The target is the Immunity protein 35 domain-containing protein of Flavobacterium columnare, possibly a single domain of it.

Target sequence: MLTDQEMLKVAERYLEKRKGTKTIDVIIEGIYKKPYGNIYSYQSKDYIDTGNFNKSLVGNAPFLVEKETGRVVQFSTSTILEEEIKAYENGTIGKSLDLYWYPDEDRFDYK

Starting nanobody binder, numbered sequentially: EVQLVESGGGVVQPGGSLRLSCVASRITVSFNTMAWYRQTPGNQRDWLATINSRGNTDYADSVKGRFTVSRDNAKNTVYLQMNSLRPEDTALYYCRDMPFDYWGQGTLVTVSS

Structure prediction before any mutation:
Amino acid sequence: MLTDQEMLKVAERYLEKRKGTKTIDVIIEGIYKKPYGNIYSYQSKDYIDTGNFNKSLVGNAPFLVEKETGRVVQFSTSTILEEEIKAYENGTIGKSLDLYWYPDEDRFDYK
Amino acid sequence: EVQLVESGGGVVQPGGSLRLSCVASRITVSFNTMAWYRQTPGNQRDWLATINSRGNTDYADSVKGRFTVSRDNAKNTVYLQMNSLRPEDTALYYCRDMPFDYWGQGTLVTVSS
């Protein structure tokens, strides 16, 4: 079982992984705690620091770090967060090629 | 799930003070950007104040110098200290968790002689 600090480190590493070659810095903006892990929201650092709307991200859906394994689950932007949470909890979350990230293997998967 | 519960509203005379509280569950007040809004009947909710994870605060011009947002991390609570209250401050006051867009049910402030 990961601690809150260990899950936060996984979340931060995930954001760096997703950055790739982009120059936009992002930071964790919020934490929503669940018994099975923590859901993280993120935003551009520039927008947070300046309030400049032209710096804000759009389509930046939250993601879950699972407490037991540290696996990351990327929620979709196509529905509201509450529906994505419900789908995850019911085992009906929609598949995508980058749905899961396994931090120990640095591997994306859809299963 | 996330619950935001405002309290501390009431009836106060002009020039008086009130402190509103917003107790949060499931989200972390010391980390999440939190905001206060107010609403009068028939109008949109108006933004008043924000406090972010860095402790930076920002205020609407209408309340600058009179209202102060703060937090108590041990109690997972955000406060709005309201001083020099005016009749036009009469409204339903809401706490909002900005990152996940959750709202409380509101607490009523009435400024009246």

All structures and binding effects described here are computed, and none has been measured.

## Candidate 1: Asp101Asn

The binder's Asp101, in CDR3, has no stable contact with the target. For predicted binding, Asp101Asn is neutral. Asn101 makes no contact either, so this charge probably matters little here. The starting design remains the current lead.

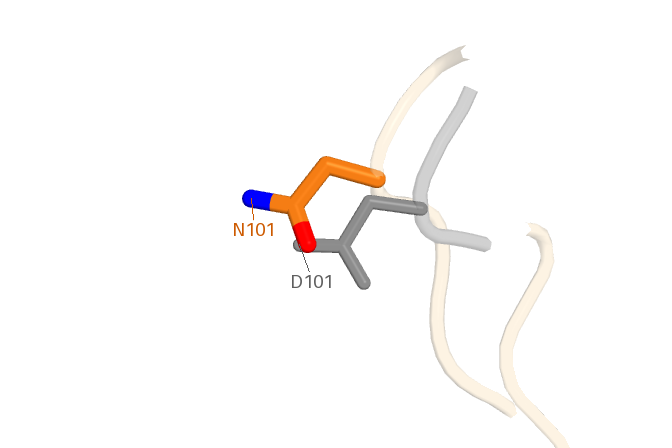
Asp101Asn has no target residue near enough to draw; close-ups show old side chains in gray, new ones in orange and target residues in blue. The close-ups each come from a single predicted structure, whose polar contacts are dashed; the discussion ignores those that don't recur across predictions.

## Candidate 2: Arg26Ile and Asp58Asn

In CDR1, Arg26 rests against target Tyr32 and shares a backbone hydrogen bond with target Lys33; Asp58, in CDR2, has no lasting contact. Given both substitutions, predicted binding rises, and this becomes the current lead.

Ile26 keeps only the Tyr32 contact, while Asn58 grazes target Thr50 and Gly51. Binder Asn52 now reaches target Ile48, and binder Pro99 gains a backbone hydrogen bond to target Ser41. These additions may explain the gain, but neither substitution can be credited alone.

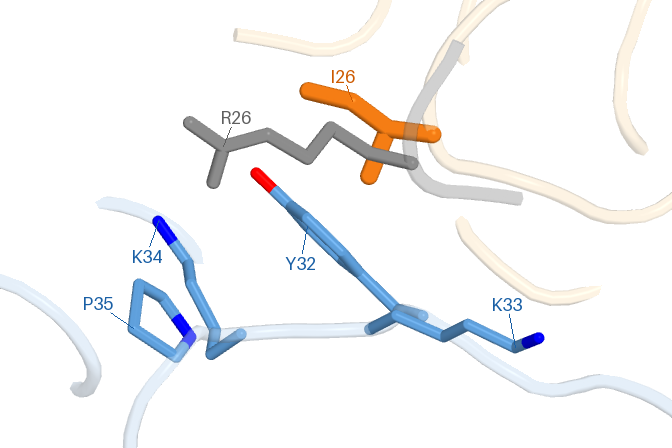
Arg26Ile, with target Tyr32, Lys33, Lys34 and Pro35.

## Candidate 3: Ser53Arg

Ser53, in CDR2, does not engage the target steadily. Ser53Arg is a predicted gain for binding and is carried forward. Arginine hydrogen-bonds to the backbone of target Ile28, probably because its long, flexible side chain spans a gap that serine cannot.

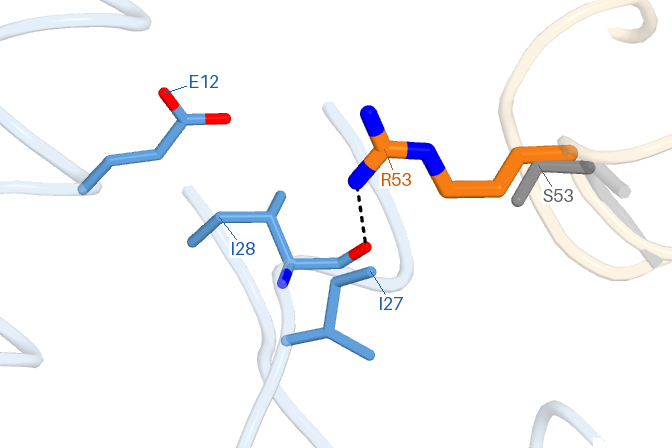
Ser53Arg, with target Glu12, Ile27 and Ile28.

## Candidate 4: Arg53Tyr

This substitution replaces the arginine bonded to the target's Ile28 backbone. For predicted binding, Arg53Tyr is strongly detrimental. No reliable bound arrangement emerges. Since serine permits binding without that bond, the rigid ring may itself fit poorly.

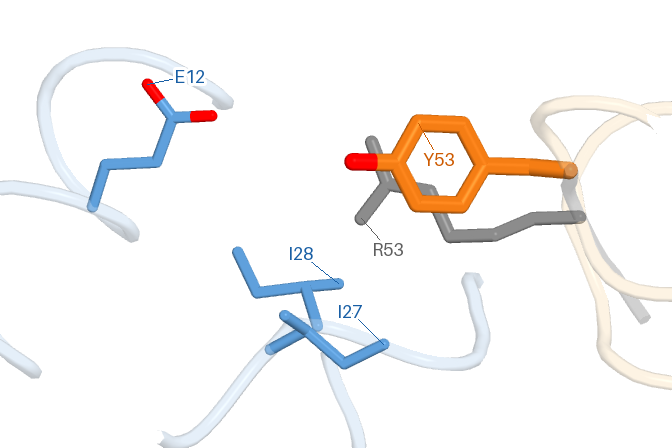
Arg53Tyr, with target Glu12, Ile27 and Ile28.

## Candidate 5: Phe31Ile

Phe31, in CDR1, lies across the target's strand from Ile28 to Ile31 and reaches its helical Leu8. Given Phe31Ile, predicted binding drops sharply. The isoleucine touches only target Ile31, suggesting that a short, branched side chain cannot cover this surface as a broad ring does.

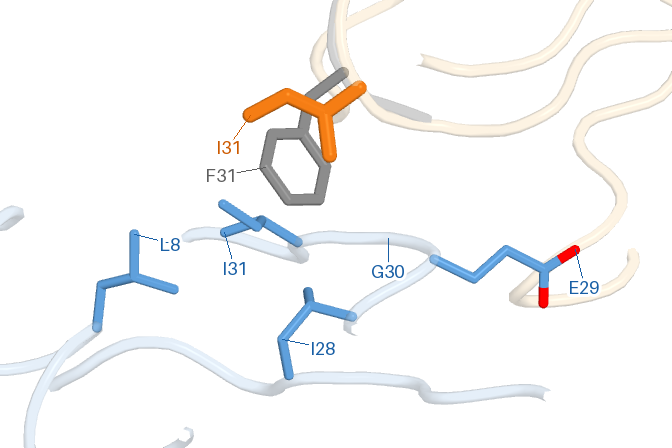
Phe31Ile, with target Leu8, Ile28, Glu29, Gly30 and Ile31.

## Candidate 6: Thr57Ile and Asp101Asn

Neither Thr57 in CDR2 nor Asp101 in CDR3 makes steady contact with the target. The pair is a predicted gain for binding and enters the current lead. The new residues also stay off the target, so contacts do not explain the result. Asp101Asn was neutral in the starting design, which points tentatively to Thr57Ile or the combination.

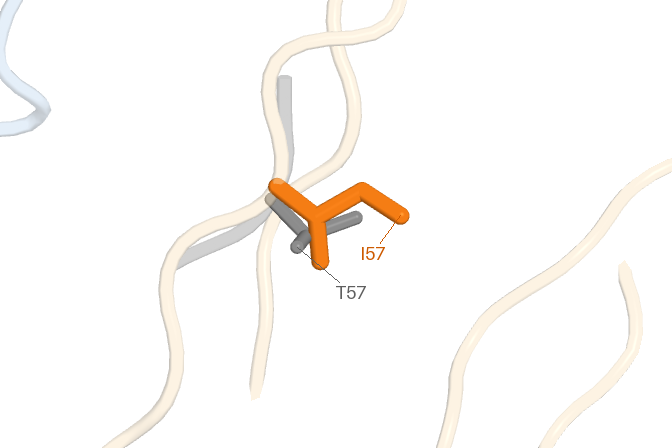
Thr57Ile, with no target residue close enough to draw.

## Candidate 7: Asn32Leu

Asn32, in CDR1, sits against target Gly30 and hydrogen-bonds to the backbone of target Ile31. For predicted binding, Asn32Leu is highly detrimental. Leucine still touches Gly30 but has no polar group to make the bond. Binder Phe31 also shifts, leaving target Ile28 and Glu29, so the asparagine probably helps position the loop.

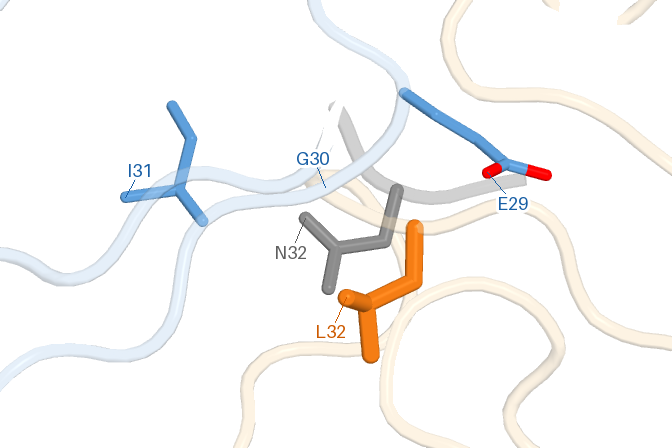
Asn32Leu, with target Glu29, Gly30 and Ile31.

## Candidate 8: Thr28Ala and Asn32Pro

Binder Thr28, in CDR1, brushes target Ile31 and Lys33, while binder Asn32 bonds to that isoleucine's backbone. With both substitutions, predicted binding drops steeply. Ala28 loses contact, Pro32 lies against target Glu29 without the bond, and binder Phe31 leaves target Ile28 and Gly30. Proline plausibly distorts the loop, though the alanine may contribute.

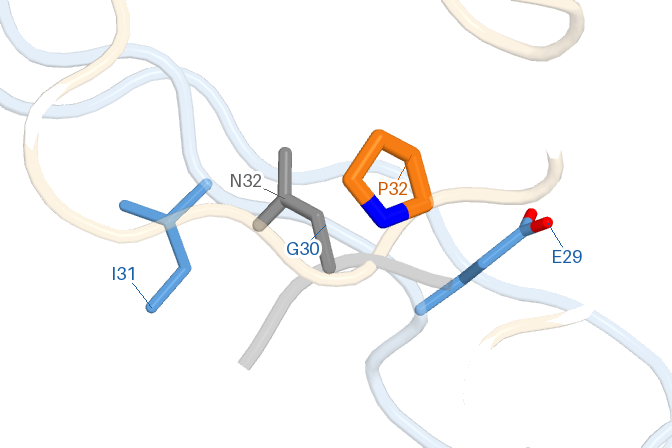
Asn32Pro, with target Glu29, Gly30 and Ile31.

## Candidate 9: Ile26Phe and Phe31Tyr

In the current lead, Ile26 touches target Tyr32 and Lys33, and Phe31 covers target Leu8 and Ile28 through Ile31. The pair is predicted to be binding-neutral and is not kept. Phe26 contacts Tyr32 and restores the backbone bond to Lys33. Tyr31 retains all its predecessor's partners except Gly30, suggesting that a six-membered aromatic ring suits this spot.

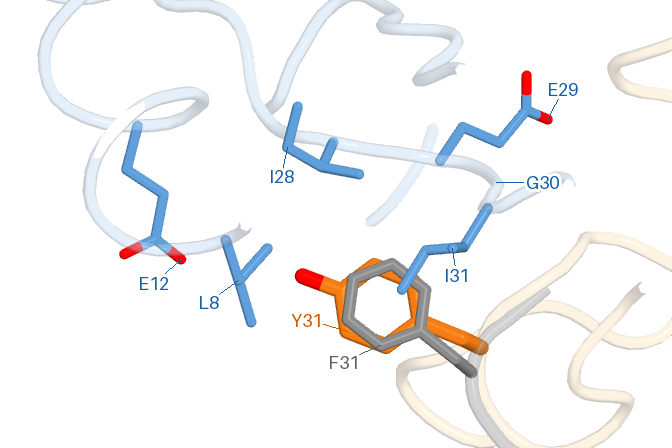
Phe31Tyr, with target Leu8, Glu12 and Ile28 through Ile31.

## Candidate 10: Asn32Asp and Arg54Tyr

Binder Asn32 bonds to the target's Ile31 backbone. Arg54, in CDR2, forms a salt bridge with target Asp49, although it also lies near the target's positive Lys45. For predicted binding, the pair is severely detrimental, and the complex cannot be modelled with confidence. Aspartate lacks asparagine's side-chain hydrogen-bond donor, and tyrosine cannot form the salt bridge; either could be responsible.

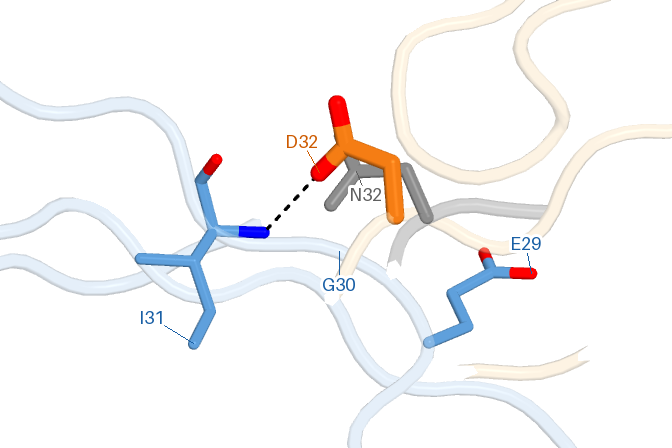
Asn32Asp, with target Glu29, Gly30 and Ile31.

## Candidate 11: Phe31Lys and Phe100Tyr

Binder Phe31 covers the target strand around Gly30. Phe100, in CDR3, nestles among target Gly30 through Tyr32, Ile39 through Ser41, Pro62 and Leu81. Given these substitutions, predicted binding falls heavily, with no dependable placement of the binder. Lysine trades a ring for a charged chain, and tyrosine brings a hydroxyl into largely nonpolar surroundings. Both are plausible causes.

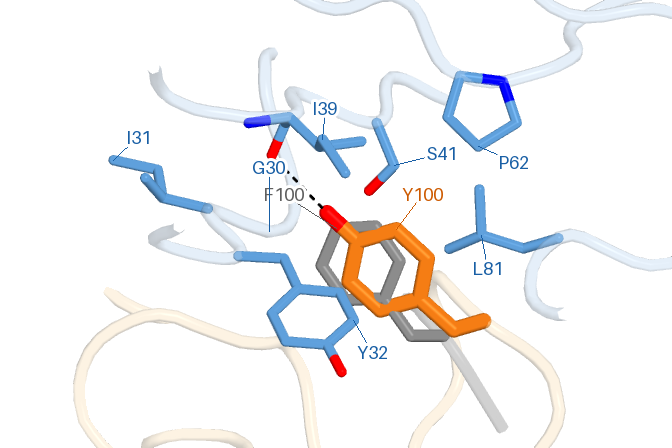
Phe100Tyr, with target Gly30, Ile31, Tyr32, Ile39, Ser41, Pro62 and Leu81.

## Candidate 12: Arg53Lys and Pro99Thr

Binder Arg53 touches target Ile27 and bonds to the target's Ile28 backbone. Pro99, in CDR3, lies on target Glu29 and Gly30, with a backbone bond to target Ser41. The pair is a large predicted loss for binding.

Lys53 keeps its bond but leaves Ile27, and Thr99 retains only Glu29. Binder Thr33 and Phe31 both lose that glutamate. Proline's rigidity may help organize this region, though the lysine could share the blame.

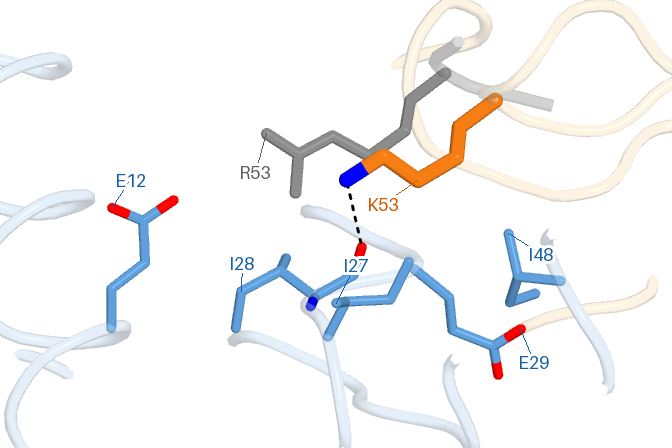
Arg53Lys, with target Glu12, Ile27, Ile28, Glu29 and Ile48.

## Candidate 13: Ile27Tyr

The binder's Ile27, in CDR1, lightly touches target Ile31 and Tyr32. For predicted binding, Ile27Tyr is detrimental. The tyrosine only skims Ile31. So small a contact change explains little, and the larger ring may instead disturb the loop's shape.

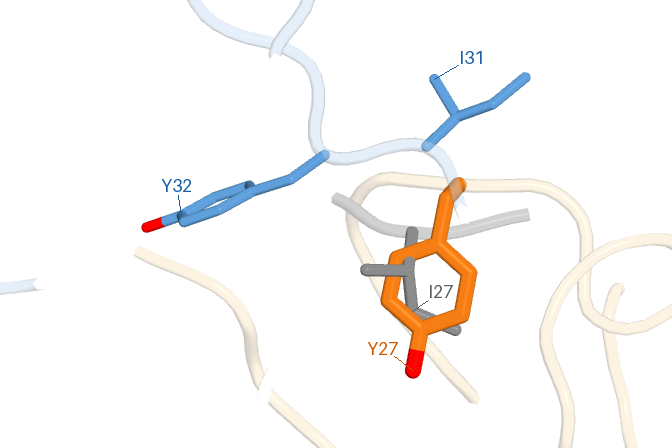
Ile27Tyr, with target Ile31 and Tyr32.

## Candidate 14: Thr33Asn and Phe100Trp

Thr33, in CDR1, contacts and hydrogen-bonds to target Glu29, while binder Phe100 occupies the site bordered by target Ile39, Pro62 and Leu81. Given both substitutions, predicted binding drops markedly.

Asn33 meets Glu29 only through a backbone-to-backbone bond. Trp100 keeps all of phenylalanine's partners and adds a bond to the target's Ile31 backbone, a reminder that added contacts need not mean a better design. The cause could be the altered Glu29 interaction or crowding by the larger ring.

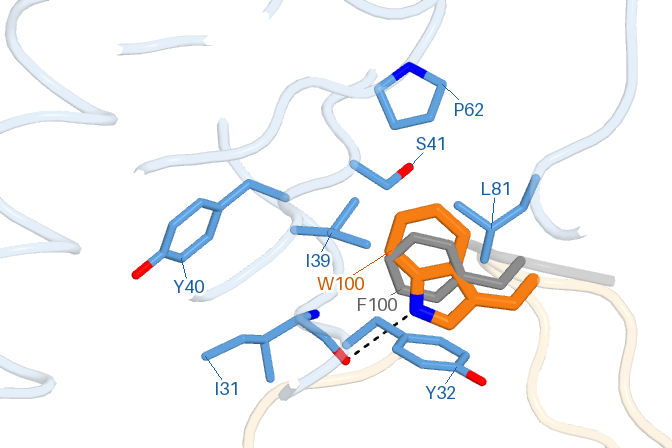
Phe100Trp, with target Ile31, Tyr32, Ile39, Tyr40, Ser41, Pro62 and Leu81.

## Candidate 15: Phe31His and Tyr102Leu

Binder Phe31 spans target Leu8 and the nearby strand. Tyr102, in CDR3, touches target Tyr32 and hydrogen-bonds to target Glu82. The pair is a major predicted loss for binding. The smaller, more polar His31 gives up Leu8 and Gly30, while Leu102, lacking a hydroxyl, loses Glu82. Both losses may contribute.

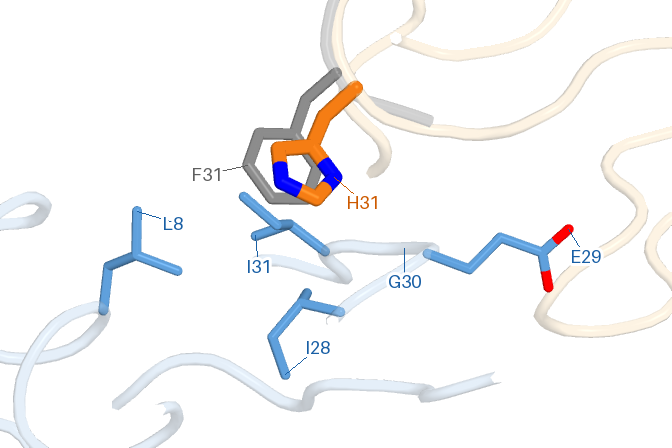
Phe31His, with target Leu8, Ile28, Glu29, Gly30 and Ile31.

## Candidate 16: Ile26Arg and Asn56Val

Binder Ile26 rests on target Tyr32 and Lys33, and Asn56, in CDR2, just reaches target Ile48 and Asp49. For predicted binding, the pair is beneficial, and it is carried forward.

Arg26 recovers the backbone bond to Lys33, and Val56 extends its light contact to target Thr50 and Gly51. Neither can take sole credit, especially as removing Arg26 also accompanied a gain in candidate 2.

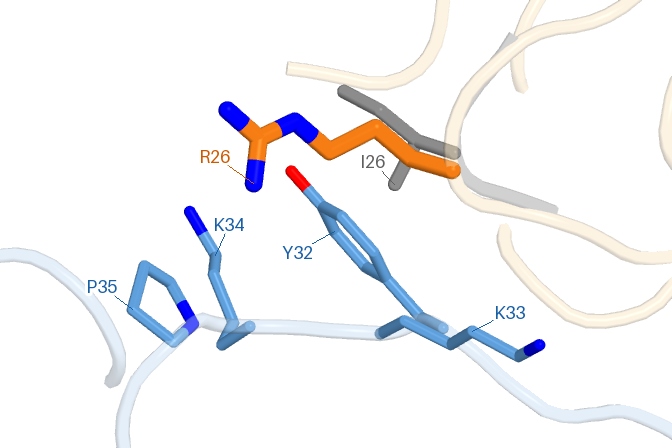
Ile26Arg, with target Tyr32, Lys33, Lys34 and Pro35.

## What the target asks of a binder

Candidate 16 is the best design overall, with a confidently modelled interface and much better predicted binding than the start. It carries Ser53Arg, Asn56Val, Thr57Ile, Asp58Asn and Asp101Asn, with position 26 back to arginine.

Final sequence: EVQLVESGGGVVQPGGSLRLSCVASRITVSFNTMAWYRQTPGNQRDWLATINRRGVINYADSVKGRFTVSRDNAKNTVYLQMNSLRPEDTALYYCRDMPFNYWGQGTLVTVSS

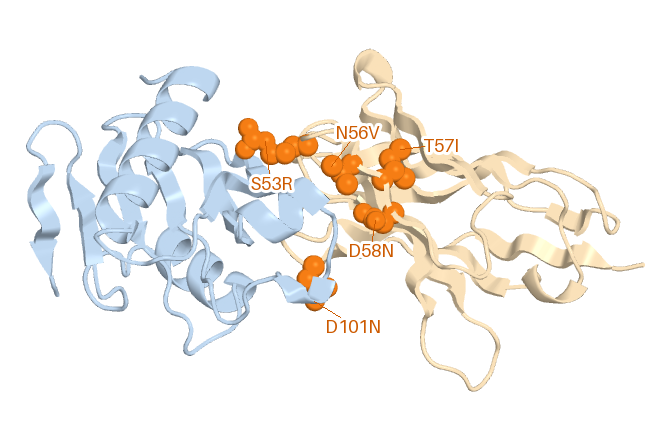
The final complex, with the target in pale blue, the binder in pale orange and side chains that differ from the start as orange spheres.

The predictions favor a binder that covers the target's strand from Ile28 to Lys33 with aromatic rings and hydrogen-bonds to its backbone. The clearest preferences are phenylalanine, or perhaps tyrosine, at binder position 31, asparagine at 32 to bond with target Ile31, and arginine at 53 to reach target Ile28.

They also favor keeping the binder's Phe100 in its largely nonpolar site, Pro99 and Thr33 at target Glu29, Arg54 at target Asp49 and Tyr102 at target Glu82, although these were changed only in pairs. Binder position 26 appears tolerant, and neutral residues at 56, 57, 58 and 101 accompany the predicted gains.

The predictions argue against a small aliphatic side chain at binder position 31, losing the hydrogen-bonding amide at 32, and tyrosine at 27 or 53.